The target is bacterial uS15, an RNA-binding protein of the small ribosomal subunit. The site is a largely helical surface where arginines surround a hydrophobic patch.

Target sequence: MALTTEEKKQVLSEYGLHETDTGSPEAQVAMLTKRIVDLTEHLKMHKHDHHSRRGLLLLVGRRRRLLKYVQKVDIERYRSLIERLGLRR

Starting binder, a 94-residue minibinder: SKEESEEISKEINELFDEIFDLGEEIYKELDKEPPDAEKIKKLLSELKSKYSEAQNIYNSYKSKLTEDQIEEVEQNKYVIDLALSDIEYLLENQ

The predicted pose of the binder on its target:
Amino acid sequence: MALTTEEKKQVLSEYGLHETDTGSPEAQVAMLTKRIVDLTEHLKMHKHDHHSRRGLLLLVGRRRRLLKYVQKVDIERYRSLIERLGLRR
Amino acid sequence: SKEESEEISKEINELFDEIFDLGEEIYKELDKEPPDAEKIKKLLSELKSKYSEAQNIYNSYKSKLTEDQIEEVEQNKYVIDLALSDIEYLLENQ
């Protein structure tokens, strides 16, 4: 499920990011996390939605690759990202 | 110990990185016209083997993991179980 402009602004604000910061790793992880949470909740109510199951796998995979990239190139930025965004690792 | 839990978690997460990549590759192949059924079966077998390995490590060492590490693994398992169910449904209905 794609985020609306207002949902993006809200998500960025919740993580202390500027509303125009849509390209940074932090912004991308935050937006992916919101989409993952929303899709997970959707699937609790719509268990037979096979298209959404595929979507969930793809979103989680994308977030994992982004985090792995950040960890590889800037370990301190990775640690700050995990802590600031409340990700469980 | 903290170092021990981080090493176990790292090993499990490296397996899940591979598992998620394999799942995505299977979905990309399913999008082809026609999809290569033998390639999909091979990728699925590899995914299941790595998933079994990750689960064995997790089940053996879960008591040494933090609550946050356990929750992360449980979330990953949930997503993979759903994807596996979806992929097997698609293969049975092809």

Binder helix 1 lays F20 across target L57, V60, G61 and R64, and pairs D17, D21, E24 and D31 with target arginines. Helix 3 brings V79 and A83 against target L57, D86 to H50, and D68 and E72 to the loop residues R88 and R89. All structures and effects reported here come from a model's assessment of the interface, not from measurement.

## Variant 1: position 20

F20->Y leaves computed binding about the same. The tyrosine covers target L57, V60, G61 and R64 just as the phenylalanine does, and its hydroxyl finds no hydrogen-bond partner on the target. Elsewhere, binder E71 gains a salt bridge to target R89 while D68 loses one to R88. The starting design remains the baseline.

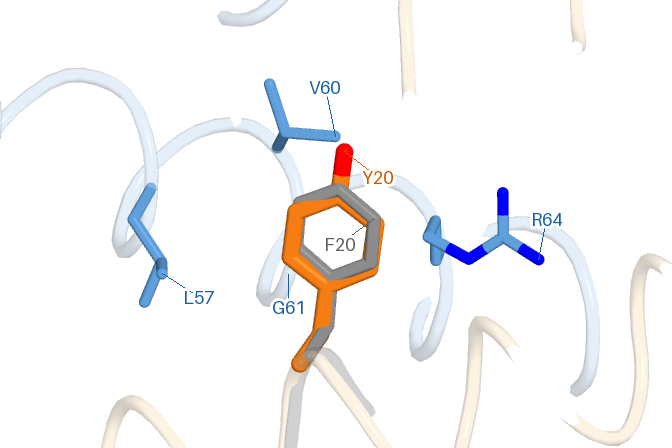
F20->Y beside target L57, V60, G61 and R64, with the old side chain gray, the new one orange and the target blue. Dashes in these pictures mark polar contacts in a single prediction; some don't hold up in repeat predictions, and the text doesn't count them.

## Variant 2: positions 20 and 83

With F20->Y + A83->L, predicted affinity falls sharply. L83 still meets target L57, but Y20 loses G61, and binder N13, D68 and L82 lose interactions with target R64, R88 and R53. Since the tyrosine alone is tolerated, suspicion falls on the leucine, which may need more room than the alanine occupies and push the helices off the target.

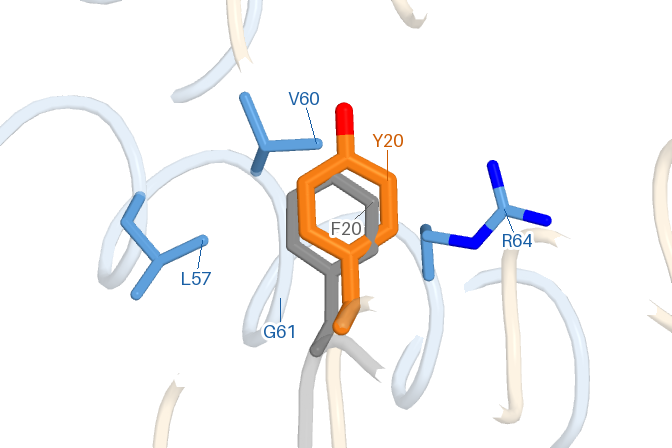
F20->Y with target L57, V60, G61 and R64.

## Variant 3: position 20

F20->Q has no clear effect on predicted affinity. The glutamine gives up target V60 but stays against L57, G61 and R64, and hydrogen-bonds to the L57 backbone. Binder Y78 also gains contact with target T40, while D21 loses its salt bridge to R65. The gains may offset the missing ring, so aromaticity appears dispensable here.

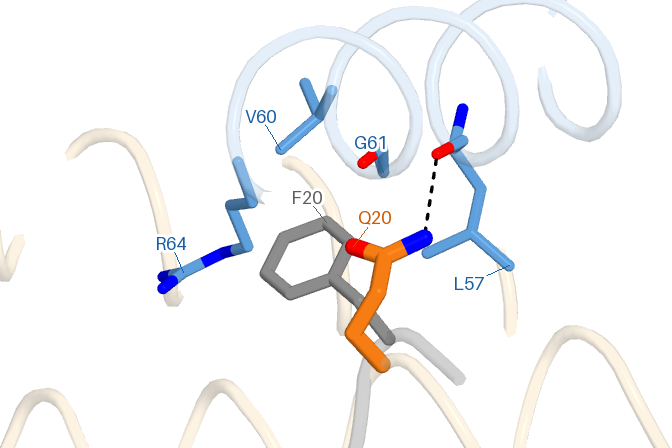
F20->Q with target L57, V60, G61 and R64.

## Variant 4: position 75

Q75->F outperforms the baseline in silico. The glutamine on helix 3 has no lasting contact with the target, whereas the phenylalanine rests against target I36 and V60. Covering these aliphatic side chains with a ring plausibly enlarges the hydrophobic center of the interface. This variant becomes the baseline.

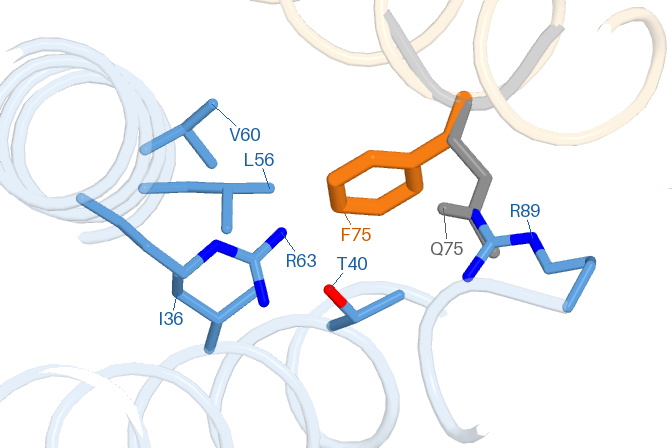
Q75->F among target I36, T40, L56, V60, R63 and R89.

## Variant 5: position 16

Computed binding holds steady with F16->Y. Either ring only grazes target R64, so the added hydroxyl appears to have little opportunity to affect the interface. The baseline keeps F16.

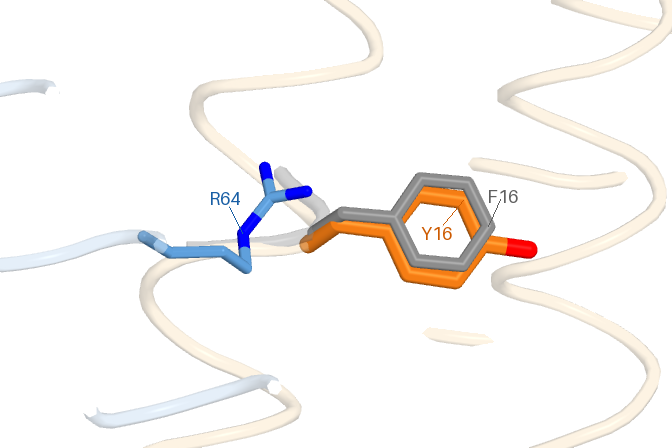
F16->Y near target R64.

## Variant 6: positions 27 and 86

Y27->L + D86->N performs on a par with the baseline in silico. The leucine keeps the tyrosine's contacts with target R54 and L57 and adds L58. The asparagine retains the hydrogen bond to target H50 but loses contact with R53. Neither the ring nor the charge seems essential, although a gain and a loss could be canceling.

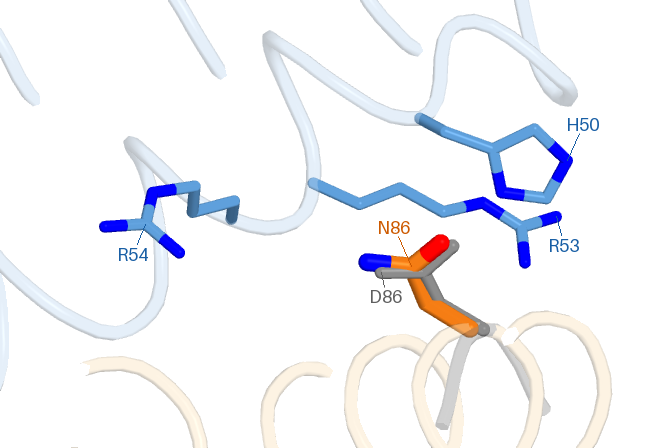
D86->N with target H50, R53 and R54.

## Variant 7: positions 71 and 82

After E71->Q + L82->Q, predicted affinity is essentially unchanged. Position 71 loses a marginal contact with target R89, which forms a salt bridge with binder E72. Q82 lies along target R53 as the leucine does and adds a hydrogen bond. An arginine offers both an aliphatic stem and a polar tip, which may be why either neighbor suits it.

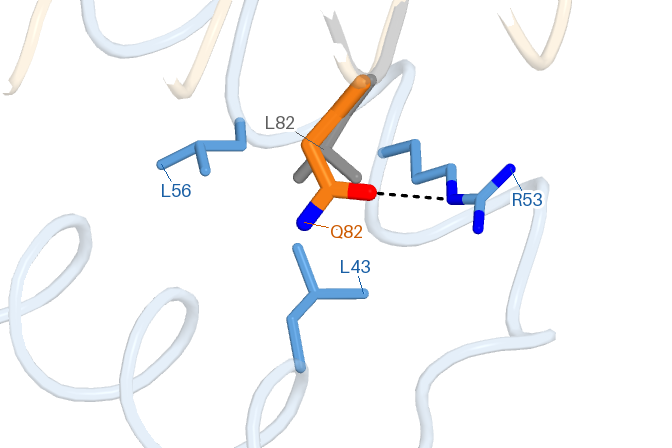
L82->Q with target L43, R53 and L56.

## Variant 8: position 20

F20->Y, now in the presence of F75, again makes little difference to computed binding. The ring keeps target L57, V60, G61 and R64, and binder E72 gains contact with R89. The hydroxyl appears to be accommodated without benefit in either background.

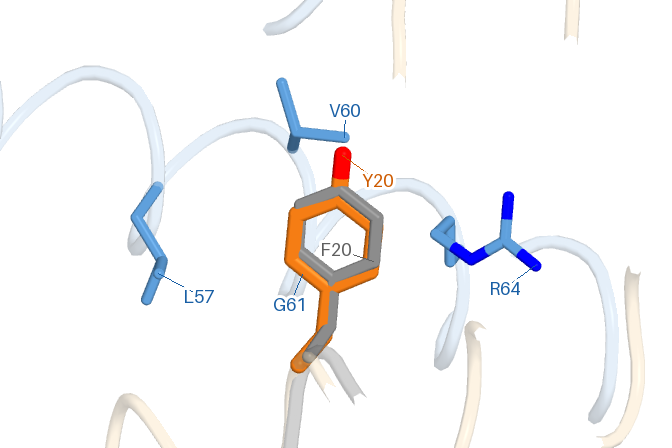
F20->Y against target L57, V60, G61 and R64.

## Variant 9: positions 20 and 31

F20->K + D31->Y underperforms badly in silico. The model cannot place this binder reliably, so its new contacts are unknown. The pair replaces the ring over target L57 and V60 with a positive charge near R64, and removes the acid that pairs with R54. Either change could be harmful, and their effects cannot be separated.

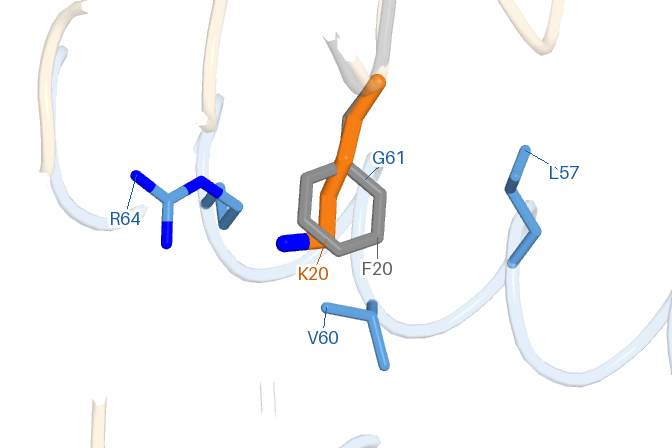
F20->K laid onto the earlier design's pose, with target L57, V60, G61 and R64.

## Variant 10: positions 13 and 78

N13->D + Y78->F leaves predicted affinity level. The aspartate keeps the backbone hydrogen bond to target R64 and trades the other hydrogen bond for salt bridges with R64 and R89; binder E72 also pairs with R89. Position 78 stays peripheral, brushing target T40, K44 and L56 in place of T40, L43 and L56. The new ion pairs may add little because water competes for exposed charges.

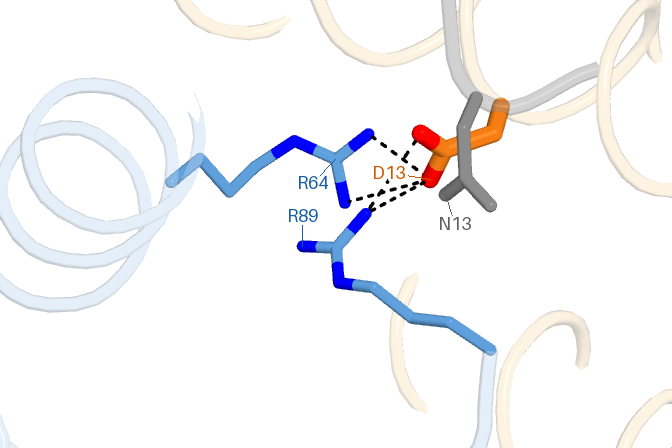
N13->D with target R64 and R89.

## Variant 11: positions 16 and 20

Computed binding goes down with F16->M + F20->N. M16 loses the faint contact with target R64. N20 hydrogen-bonds to R64 and the L57 backbone but no longer covers V60 or G61. Binder N13 loses its hydrogen bonds to R64, while D17 and D21 make new contacts with that arginine. Asparagine may be too short to fill a space that glutamine handles, though the methionine could also contribute.

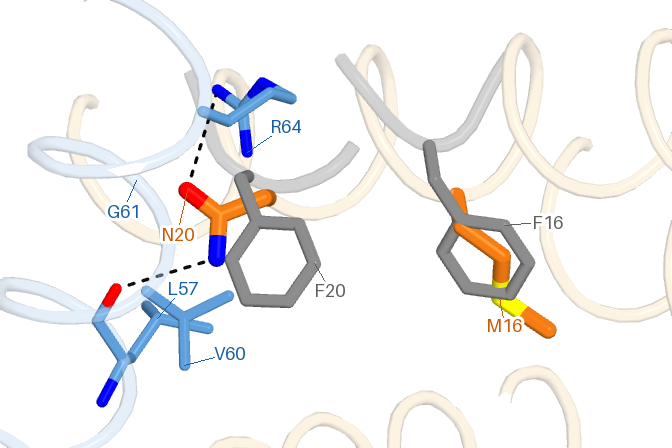
F20->N and F16->M with target L57, V60, G61 and R64.

## Variant 12: position 71

E71->D neither raises nor lowers predicted affinity appreciably. The glutamate only just reaches target R89, and the shorter aspartate makes no persistent contact, so there is probably little to lose here.

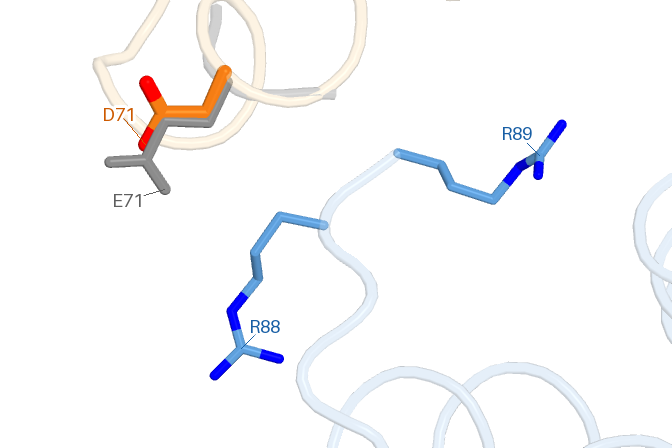
E71->D near target R88 and R89.

## Variant 13: positions 78 and 79

Predicted affinity falls steeply with Y78->W + V79->F, and no dependable binding arrangement emerges. In the baseline, Y78 skims target T40, L43 and L56, while V79 sits against L56, L57 and V60. Both replacements are larger. Crowding at the already engaged position 79 is a reasonable explanation, but the tryptophan cannot be excluded.

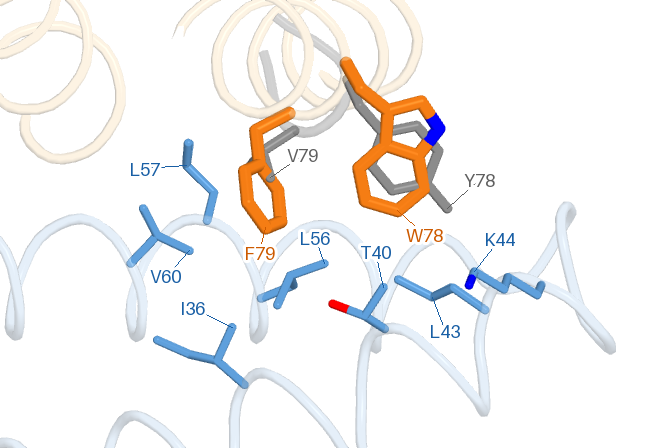
V79->F and Y78->W with target I36, T40, L43, K44, L56, L57 and V60.

## Variant 14: position 24

E24->K matches the baseline in silico. The lysine preserves contact with target L58, but the salt bridge to R65 gives way to like charges in close proximity. That this reversal is tolerated suggests the ion pair contributes little, perhaps because flexible, exposed charges are screened by water.

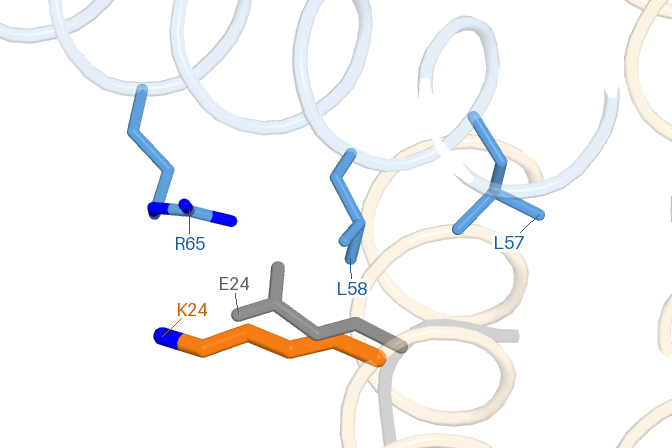
E24->K with target L57, L58 and R65.

## Variant 15: positions 31 and 71

With D31->N + E71->M, computed binding hardly moves. The salt bridge from position 31 to target R54 dwindles to a glancing contact, and M71 loses the slight contact with R89. The charge at 31 thus seems dispensable. This points toward K20 in variant 9, although a bulky tyrosine at 31 could behave differently from asparagine.

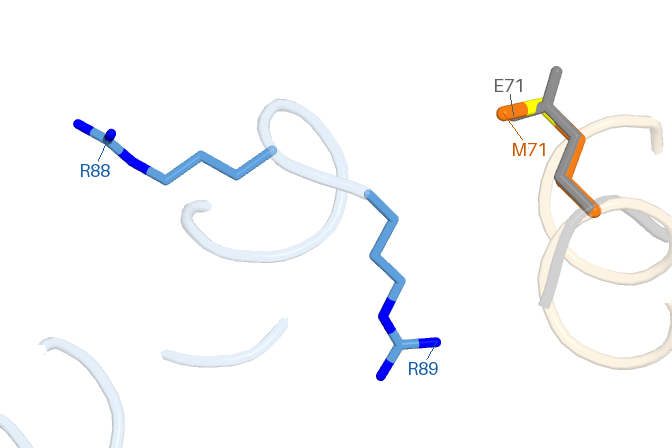
E71->M near target R88 and R89.

## Variant 16: positions 17 and 83

D17->N + A83->L sends computed binding far down, and the model finds no trustworthy placement for the binder. The pair removes the charge that binder D17 offers to target R64 and K68, and enlarges the residue facing L57. Leucine at 83 also features in the large drop of variant 2, strengthening the case for crowding, but the cost of N17 remains unknown.

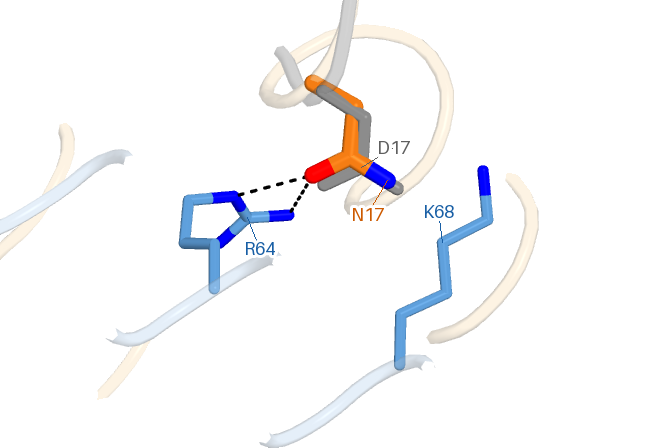
D17->N with target R64 and K68.

## Variant 17: position 78

Predicted affinity stays much the same with Y78->R. The tyrosine's light contacts with target T40, L43 and L56 disappear, and the arginine makes no lasting ones. It can presumably turn toward solvent, which would explain why this basic target tolerates the added positive charge.

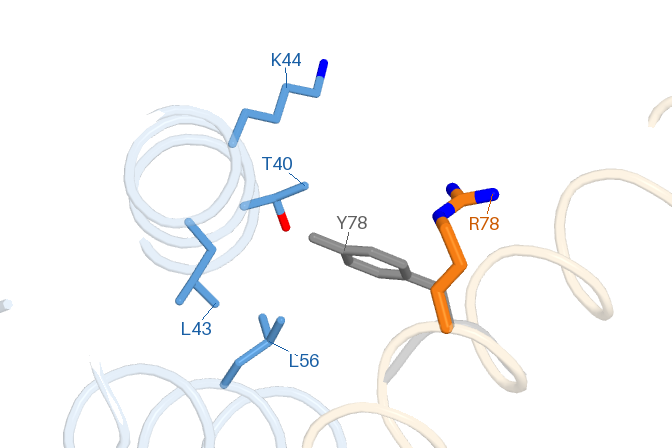
Y78->R with target T40, L43, K44 and L56.

## Variant 18: positions 20 and 27

F20->V + Y27->K falls far short of the baseline in silico. V20 retains only target G61, and K27 keeps R54 but loses L57. On helix 3, binder F75 loses target V60 and V79 loses L57. Binder K2 and E6 now approach target R79, suggesting a shifted binder. Uncovering the hydrophobic patch probably explains the drop, though neither substitution is tested alone.

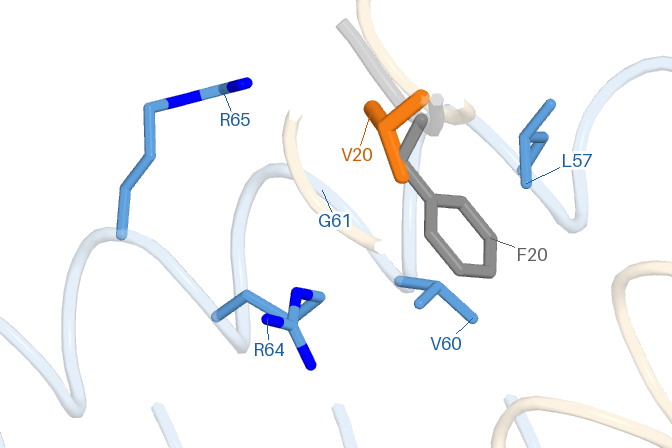
F20->V with target L57, V60, G61, R64 and R65.

## Variant 19: positions 27 and 72

Predicted affinity rises with Y27->Q + E72->D. The glutamine keeps the tyrosine's contacts with target R54 and L57, adds L58, and hydrogen-bonds to R54. D72 settles against target R89, whereas the glutamate only brushes R64 and R89. Target R53 also gains a backbone hydrogen bond with binder L82 and a salt bridge with D86. The binder may be seated more closely overall, but neither substitution can take sole credit. Both are carried forward.

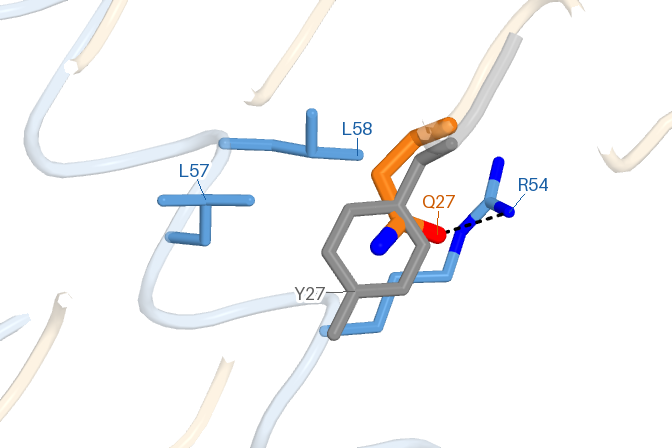
Y27->Q with target R54, L57 and L58.

## What the target favors

The best design is variant 19, which carries Y27->Q + E72->D + Q75->F. Its interface is modelled with confidence, and its predicted affinity is far above that of the starting design.

Final binder: SKEESEEISKEINELFDEIFDLGEEIQKELDKEPPDAEKIKKLLSELKSKYSEAQNIYNSYKSKLTEDQIEDVEFNKYVIDLALSDIEYLLENQ

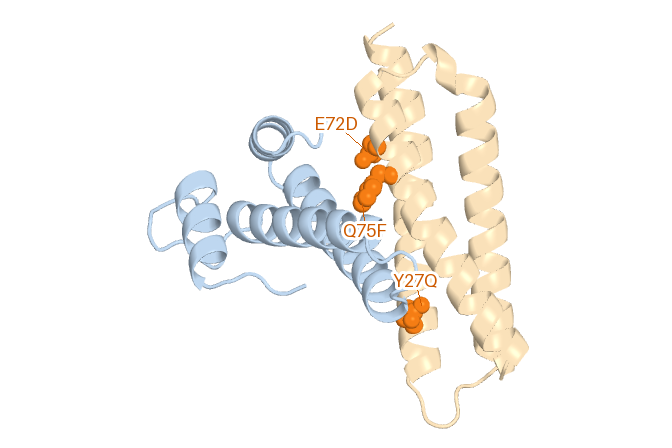
The final complex, with the target pale blue, the binder pale orange and the side chains that differ from the start as orange spheres.

The predictions favor close coverage of the target's hydrophobic patch, especially L57 and V60. Phenylalanine at binder position 75, reaching target I36 and V60, is the only substitution that raises computed binding by itself. Position 20 suits a side chain that spans from target L57 to R64, such as phenylalanine, tyrosine or glutamine. Binder V79 and A83 appear best kept small.

Around this center, the predictions favor glutamine at binder position 27, facing target R54, together with aspartate at 72, facing R89. Binder N13 and D17 hold target R64, and L82 and D86 hold R53 and H50, with polar alternatives tolerated at 13, 82 and 86. Positions 71 and 78 are permissive, and individual salt bridges matter less than the target's many arginines might suggest: those from binder 24 and 31 can go at little predicted cost.

The substitutions to avoid, all inferred from paired changes, are leucine at 83, added bulk at 78 and 79 together, and short or positively charged side chains at 20, including valine there combined with lysine at 27.